User: The target is a barstar family protein from an unclassified Crossiella, possibly just one domain of it.

Target sequence: MTAVEHVVDGSELRTKRAVLQAFARALSFPDYFGANLDALYDCLTDLSWLPDGAHRLHWTHAEVLRRSDPAAFAGISEVLADAVAANPRLTVQVSA

Starting nanobody, numbered sequentially: QVQLVETGGGLVQPGGSLKLSCAASGSTSNILFMGWYRQAPGKQRELVATMIRAIIVISEDSVKGRFTISRDNAKNTVYLQMNSLKPEDTAVYYCNAFVVRGGAEDYWGQGTQVTVSS

Predicted complex (target, then binder):
Amino acid sequence: MTAVEHVVDGSELRTKRAVLQAFARALSFPDYFGANLDALYDCLTDLSWLPDGAHRLHWTHAEVLRRSDPAAFAGISEVLADAVAANPRLTVQVSA
Amino acid sequence: QVQLVETGGGLVQPGGSLKLSCAASGSTSNILFMGWYRQAPGKQRELVATMIRAIIVISEDSVKGRFTISRDNAKNTVYLQMNSLKPEDTAVYYCNAFVVRGGAEDYWGQGTQVTVSS
């Protein structure tokens, strides 16, 4: 009931880098975030800089990336699933 | 190398329910997404709902609250529970598996007809 929501509007995010940078802004990733998939996994499985408790990442219009860069969409999706499985503080919602 | 077998389509009255099933076989360990698309006459195939690794759900806004996707991991089977069906839900429903091994590939079932009419 009390998860903090972090929204990424994907409606104009057409590249891996653009989506990763939007995630970094929405979840306040540390300045050393390198905008790559390994760094994304590390940050998503950490989240120690965020308030205690549960956090939900909501990625809307995700079909934009799936259309423009399907390999990036697959890679990001795989990291999201792995991170949710590894970090009980994190949930993810993806909308087309 | 992934085979998808759909069941559960049919004729139903408006407001009714159907449950679709899709069983995957073959090289299933590399399936990243598994879910459902539909194609109505004269329209393009559109996403209905899919699951990322049986954990994260993506669905189309027009079916939210009415359709529920679920998965039985032991059977490599994905289900689509369709409630409150409307005539505009009439379409061929296709099971889809998206596989990332050796490149991104979509696999499709044969399709199952869902018809909503009085």
């Amino acid at each position: 009931m009390t998860a903090v929501e972090h929204v990424v509007d994907g409606s104009e995010l057409r590249t891996k880098r653009a989506v990763l940078q939007a995630f970094a802004r929405a979840l306040s990733f540390p300045d050393y975030f390198g905008a790559n998939l390994d760094a994304l996994y590390d940050c998503l499985t950490d989240l120690s800089w965020l308030p205690d408790g549960a956090h939900r990442l909501h990625w809307t219009h995700a079909e934009v990336l799936r259309r423009s860069d399907p390999a990036a969409f697959a890679g990001i999706s795989e990291v999201l699933a792995d991170a949710v499985a590894a970090n009980p503080r994190l949930t993810v919602q993806v909308s087309a | 190398q992934v085979q998808l077998v759909e069941t559960g389509g049919g004729l139903v009255q408006p407001g009714g329910s159907l449950k679709l099933s899709c069983a995957a076989s073959g090289s299933t360990s590399n399936i990243l997404f598994m879910g459902w698309y539909r194609q109505a006459p004269g329209k393009q195939r559109e996403l209905v709902a899919t699951m990322i690794r049986a954990i994260i759900v993506i669905s189309e806004d027009s079916v939210k609250g009415r359709f529920t996707i679920s998965r039985d991991n032991a059977k490599n089977t994905v289900y689509l529970q369709m409630n409150s069906l409307k005539p505009e839900d009439t379409a061929v429903y296709y099971c889809n598996a998206f596989v990332v091994r050796g490149g991104a590939e979509d696999y499709w079932g044969q399709g199952t007809q869902v018809t909503v009419s009085s």

All structures and outcomes here come from computational prediction, and real binding may differ.

What does I58T do in the first round?

Expert: It gives a far better predicted binder and becomes the working design. In CDR2, I58 rests against target V94, whereas T58 makes a backbone-to-backbone hydrogen bond with target A96. The pose shifts, bringing binder I55 against target S77 and L80 and breaking binder R53's salt bridge to E78. The smaller side chain may let the two backbones approach.

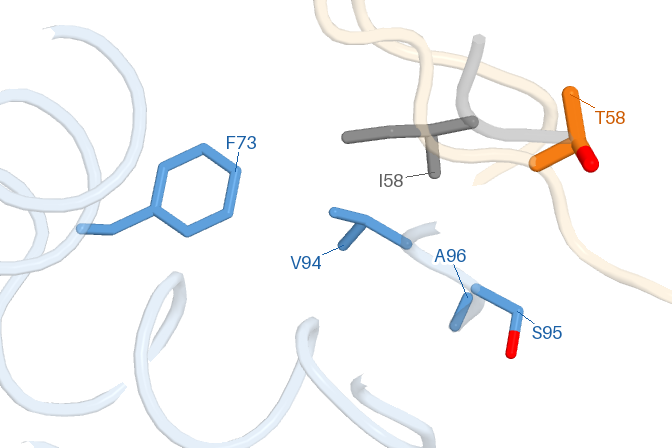
I58T beside target F73, V94, S95 and A96, with the old side chain gray, the new one orange and target residues blue. Each close-up shows one of several predicted models, with close polar atoms joined by dashes; a bond that most other predictions lack is treated as absent in the text.

User: What about S59R+N96G?

Expert: The pair is predicted to bind far more weakly. Binder S59 only grazes target A96, and R59 finds no lasting partner. In CDR3, glycine removes N96's hydrogen bond to target R66. That loss is a plausible cause, though neither substitution is tested alone.

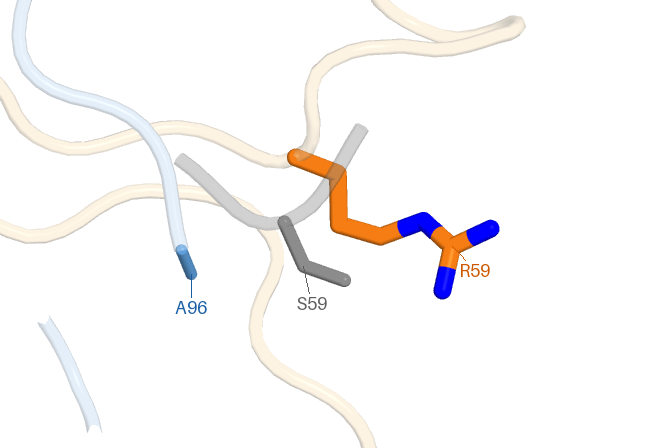
S59R with target A96.

User: And I56P+V57T in CDR2?

Expert: This is a far poorer predicted binder, with no reliable pose. I56 hardly reaches target V94, but V57 nestles against target F73, V94, S95 and A96. Threonine puts a hydroxyl into that largely nonpolar patch, while proline restricts the backbone. Either could be responsible.

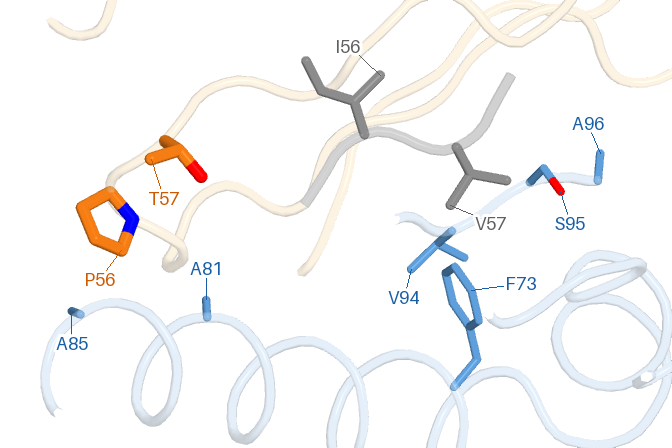
I56P+V57T laid onto the earlier pose, with target F73, V94, S95 and A96.

User: How does I56T+F98L fare?

Expert: It is predicted to bind more tightly, and both substitutions enter the working design. T56, like the isoleucine, only skims target V94. In CDR3, F98 lies on target P70 and A71, while L98 lies on R66 and P70, and binder A104 now meets P70 and A71. The smaller leucine may let CDR3 settle against the helix, but the credit belongs to the pair.

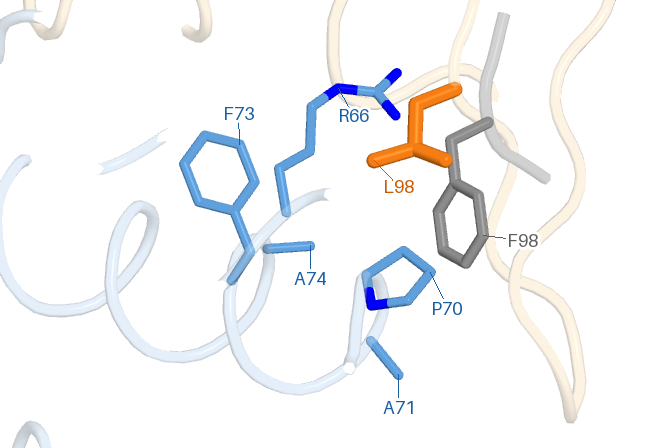
F98L with target R66, P70 and A71.

User: What happens with L98K+D106I in CDR3?

Expert: Predicted binding is far weaker, and no dependable pose emerges. Isoleucine cannot keep D106's salt bridge to target R66, and lysine brings a positive charge where L98 leans on that same arginine. Both changes seem ill suited to a positively charged site.

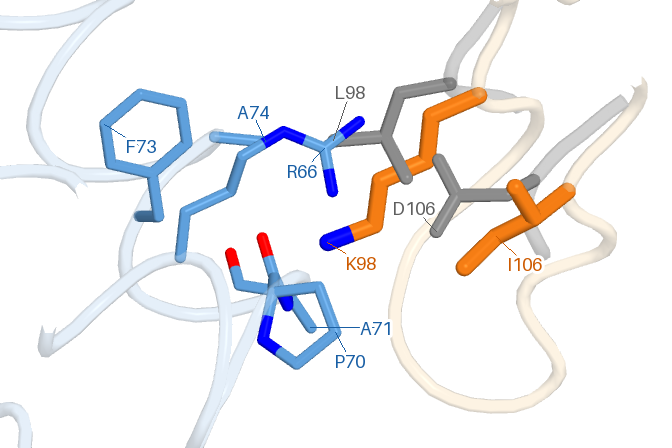
L98K+D106I laid onto the earlier pose, with target R66 and P70.

User: And T56P+L98W?

Expert: The result is a far poorer predicted binder. P56 brushes target V94 as threonine does. W98 keeps leucine's contacts with target R66 and P70 and adds A74, but binder A104 loses P70 and binder V57 loses A96. Tryptophan may crowd the site, or proline may distort CDR2.

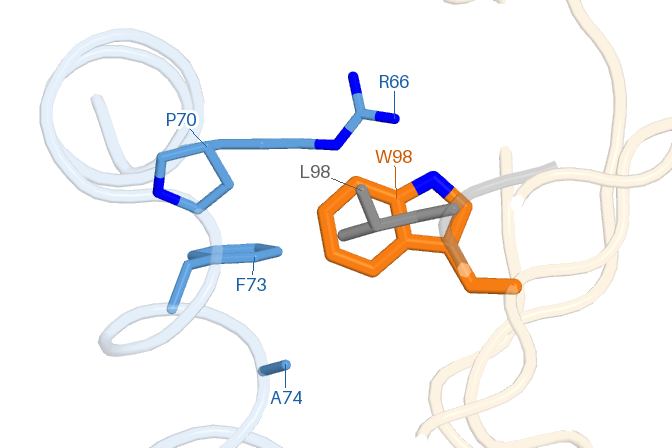
L98W with target R66, P70, F73 and A74.

User: What does L32I+R53G do?

Expert: Predicted binding is about the same, so the working design stays. In CDR1, I32 keeps leucine's contact with target E78 and adds A74. In CDR2, glycine gives up R53's contact with target A81 and its salt bridge to D82. The arginine appears dispensable, unless I32 compensates.

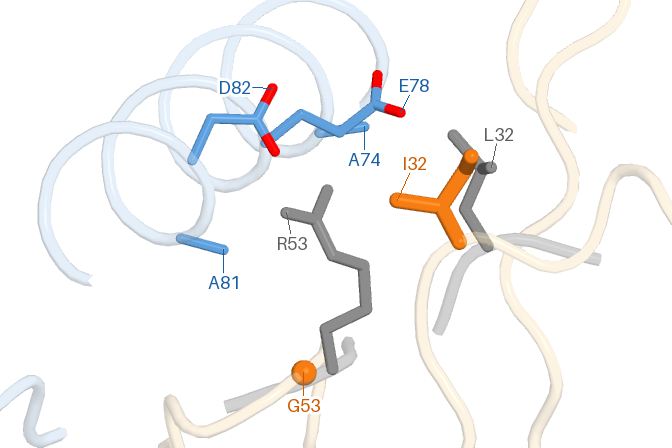
L32I+R53G with target A74, E78, A81 and D82.

User: What about L98D alone?

Expert: It is predicted to bind more weakly. Although aspartate might complement target R66, D98 holds no stable contact, losing leucine's packing on R66 and P70. Binder N96 also loses its hydrogen bond to R66, and new polar contacts elsewhere do not make up the difference. Nonpolar packing seems more useful here than charge.

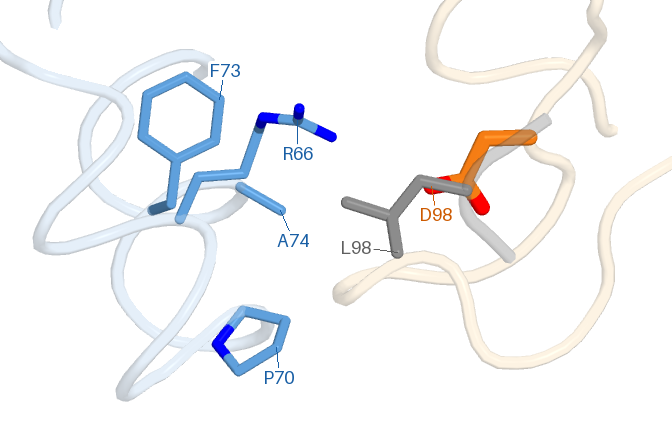
L98D with target R66, P70, F73 and A74.

User: And F33M in CDR1?

Expert: That makes a poorer predicted binder. F33 spans F73, A74 and S77 on the target helix, while M33 reaches only F73. A flat, rigid ring probably covers this surface better than a flexible chain.

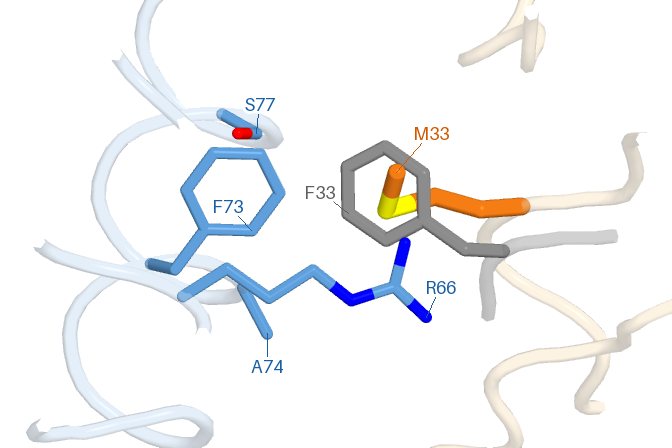
F33M with target F73, A74 and S77.

User: How does I52L in CDR2 turn out?

Expert: It is a better predicted binder and becomes the working design. Both side chains rest against target E78, so the contacts do not explain the gain. Leucine branches farther from the backbone and may simply fit more comfortably.

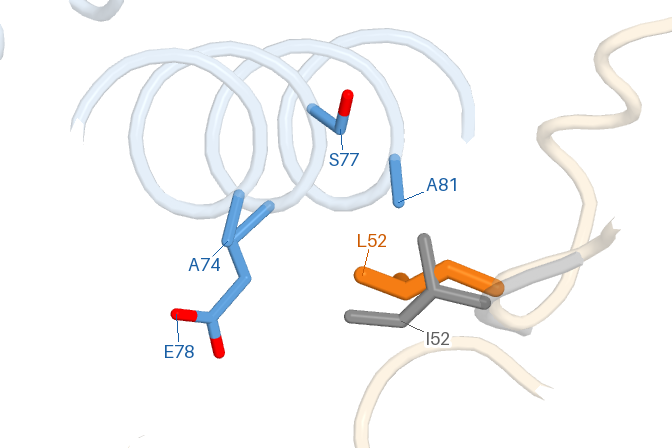
I52L with target S77, E78 and A81.

User: What about R53S+I55Y?

Expert: This variant is predicted to bind far more weakly. R53 touches target A81, bonds to the backbone of E78 and pairs with D82, while I55 sits against target L80, A81 and V92. Neither replacement keeps a stable contact. Since removing the arginine was tolerated alongside L32I, the likelier problem is tyrosine's bulk.

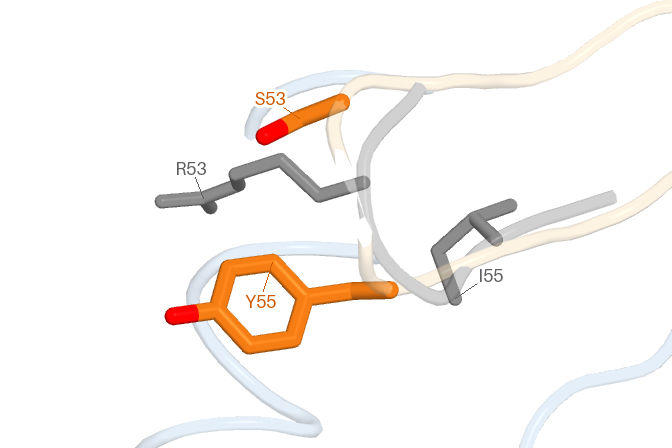
R53S+I55Y, with the old binder laid onto the new pose and no target residue close enough to draw.

User: And V57F?

Expert: Predicted binding becomes far weaker. F57 retains valine's contacts with target F73 and V94 but loses S95 and A96. Both residues are hydrophobic, so the ring is probably too large for the space between the target's helix and strand.

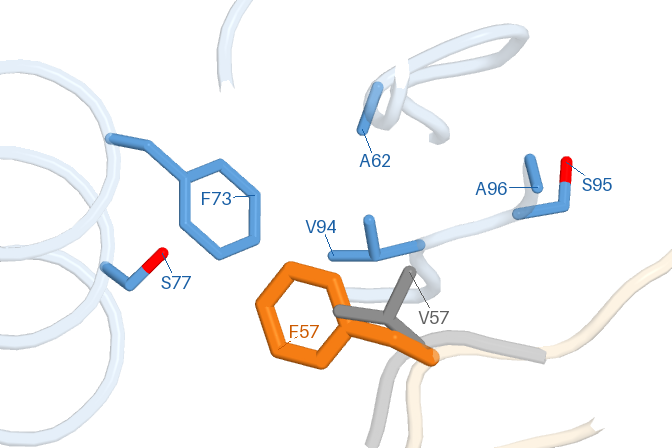
V57F with target F73, V94, S95 and A96.

User: What does V100A do in CDR3?

Expert: It leaves predicted binding essentially unchanged and is not kept. V100 only grazes target A74, and alanine has no lasting contact, so there seems little to lose.

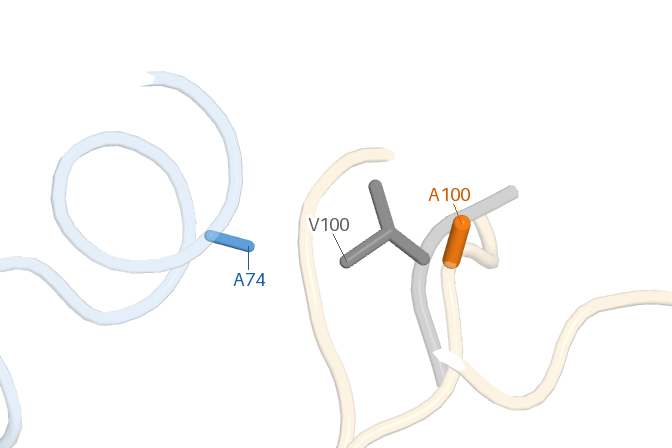
V100A with target A74.

User: And L32Y?

Expert: It is predicted to bind about as tightly, so leucine stays. Y32 keeps the contact with target E78 and adds A74, much as isoleucine does. This position seems to have room for different shapes without rewarding the added contact.

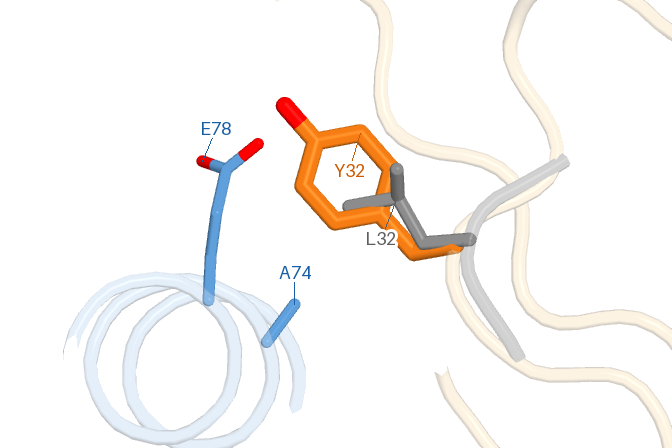
L32Y with target A74 and E78.

User: How about L52R?

Expert: It is a far poorer predicted binder. R52 replaces leucine's packing on target E78 with a salt bridge, and binder R53 pairs with E78 too. Exposed salt bridges often gain little because water competes for the charges, and these may not repay the loss of a compact nonpolar side chain.

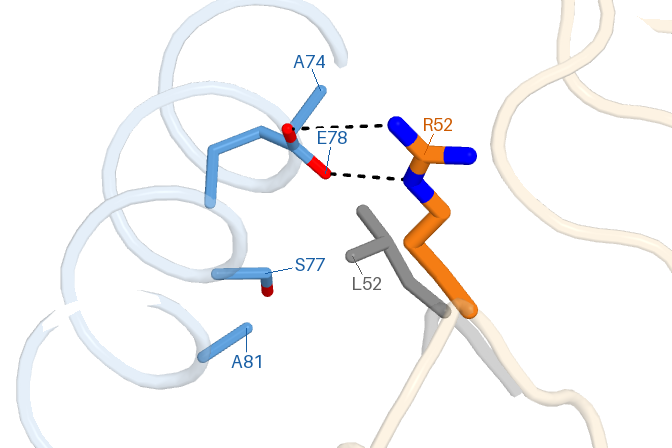
L52R with target S77, E78 and A81.

User: What happens with I55A?

Expert: It is predicted to bind far more weakly, with no trustworthy pose. Alanine is presumably too short to fill the hydrophobic patch that I55 occupies at target L80, A81 and V92. This single substitution points to I55 as an anchor.

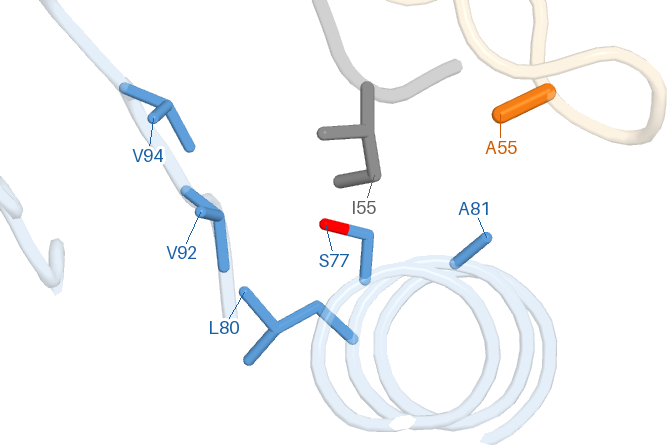
I55A laid onto the earlier pose, with target L80, A81 and V92.

User: And A104S in CDR3?

Expert: Predicted binding holds about level, and alanine stays. A104 touches target P70 and A71, while serine keeps only P70. Binder V100 picks up A71 and binder L98 gains P70, which may offset the loss.

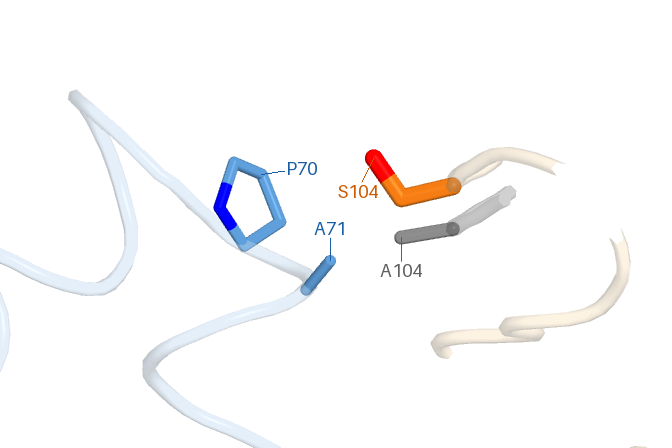
A104S with target P70 and A71.

User: What about V57Y?

Expert: It gives a far poorer predicted binder. Like phenylalanine, tyrosine contacts target F73 and V94 but loses valine's hold on S95 and A96. The shared pattern suggests that size is the obstacle.

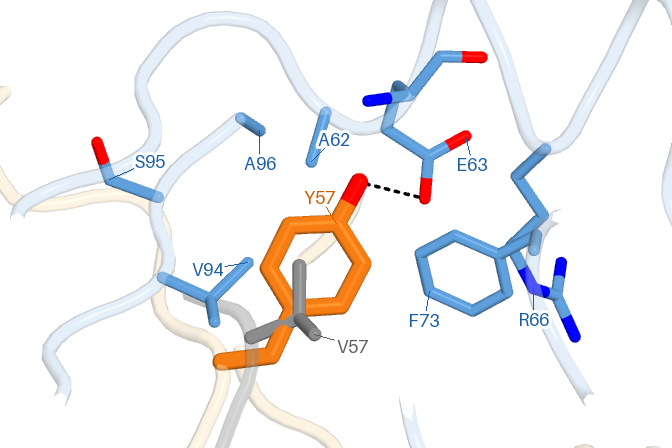
V57Y with target F73, V94, S95 and A96.

User: And L52D?

Expert: It is predicted to bind more weakly. D52 loses leucine's contact with target E78 and only skims S77 and A81, while binder T58 loses a backbone hydrogen bond to target V94. Repulsion from E78 may contribute, but since arginine also fares poorly, a nonpolar side chain appears to be preferred.

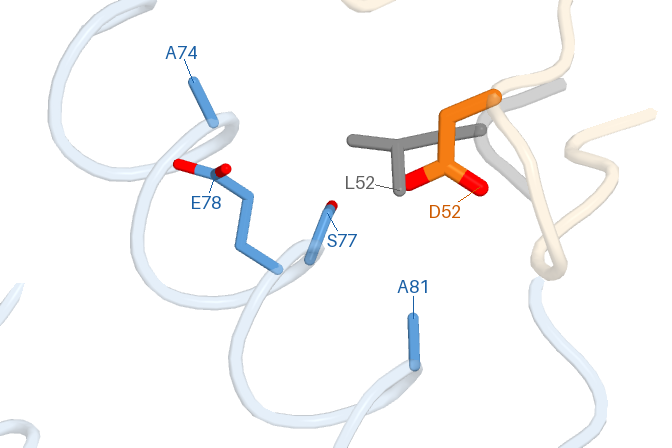
L52D with target S77, E78 and A81.

User: Which design comes out best overall?

Expert: The one carrying I52L+I56T+I58T+F98L. It is a far better predicted binder than the starting nanobody, and its interface is modelled with confidence.

Final sequence: QVQLVETGGGLVQPGGSLKLSCAASGSTSNILFMGWYRQAPGKQRELVATMLRAITVTSEDSVKGRFTISRDNAKNTVYLQMNSLKPEDTAVYYCNALVVRGGAEDYWGQGTQVTVSS

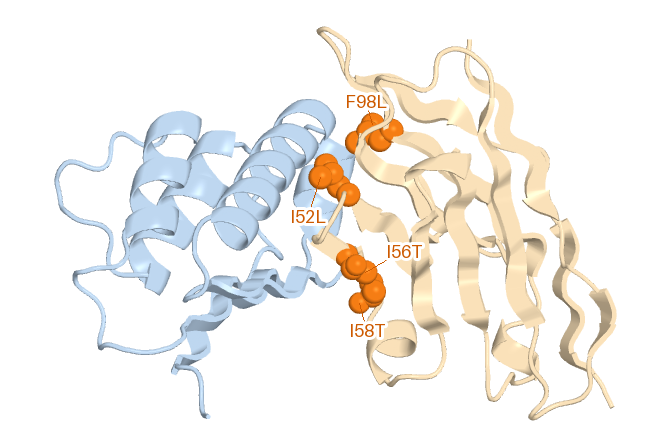
The final complex, with the target pale blue, the binder pale orange and the side chains that differ from the start as orange spheres.

User: What does this target want from a binder?

Expert: The predictions favor closely fitted nonpolar side chains, with CDR2 carrying much of the interface. Binder position 55 suits isoleucine against target L80, A81 and V92, and position 57 suits a compact valine between target F73 and the strand. Threonine at binder 58 goes with backbone hydrogen bonds to target V94 and A96. Along the target helix, the predictions favor binder L52 against E78 and binder F33 across F73 and S77.

Around target R66, the favored CDR3 arrangement combines L98 for packing, N96 for a hydrogen bond and D106 for a salt bridge, although the latter two are only changed in pairs. Binder positions 32, 100 and 104, and perhaps 53, look more tolerant.

In the binder, the predictions argue against aromatic rings at 57, alanine at 55, methionine at 33, either charge at 52 and aspartate at 98. Proline at 56, tyrosine at 55 and lysine or tryptophan at 98 are also suspect, but appear only alongside other substitutions.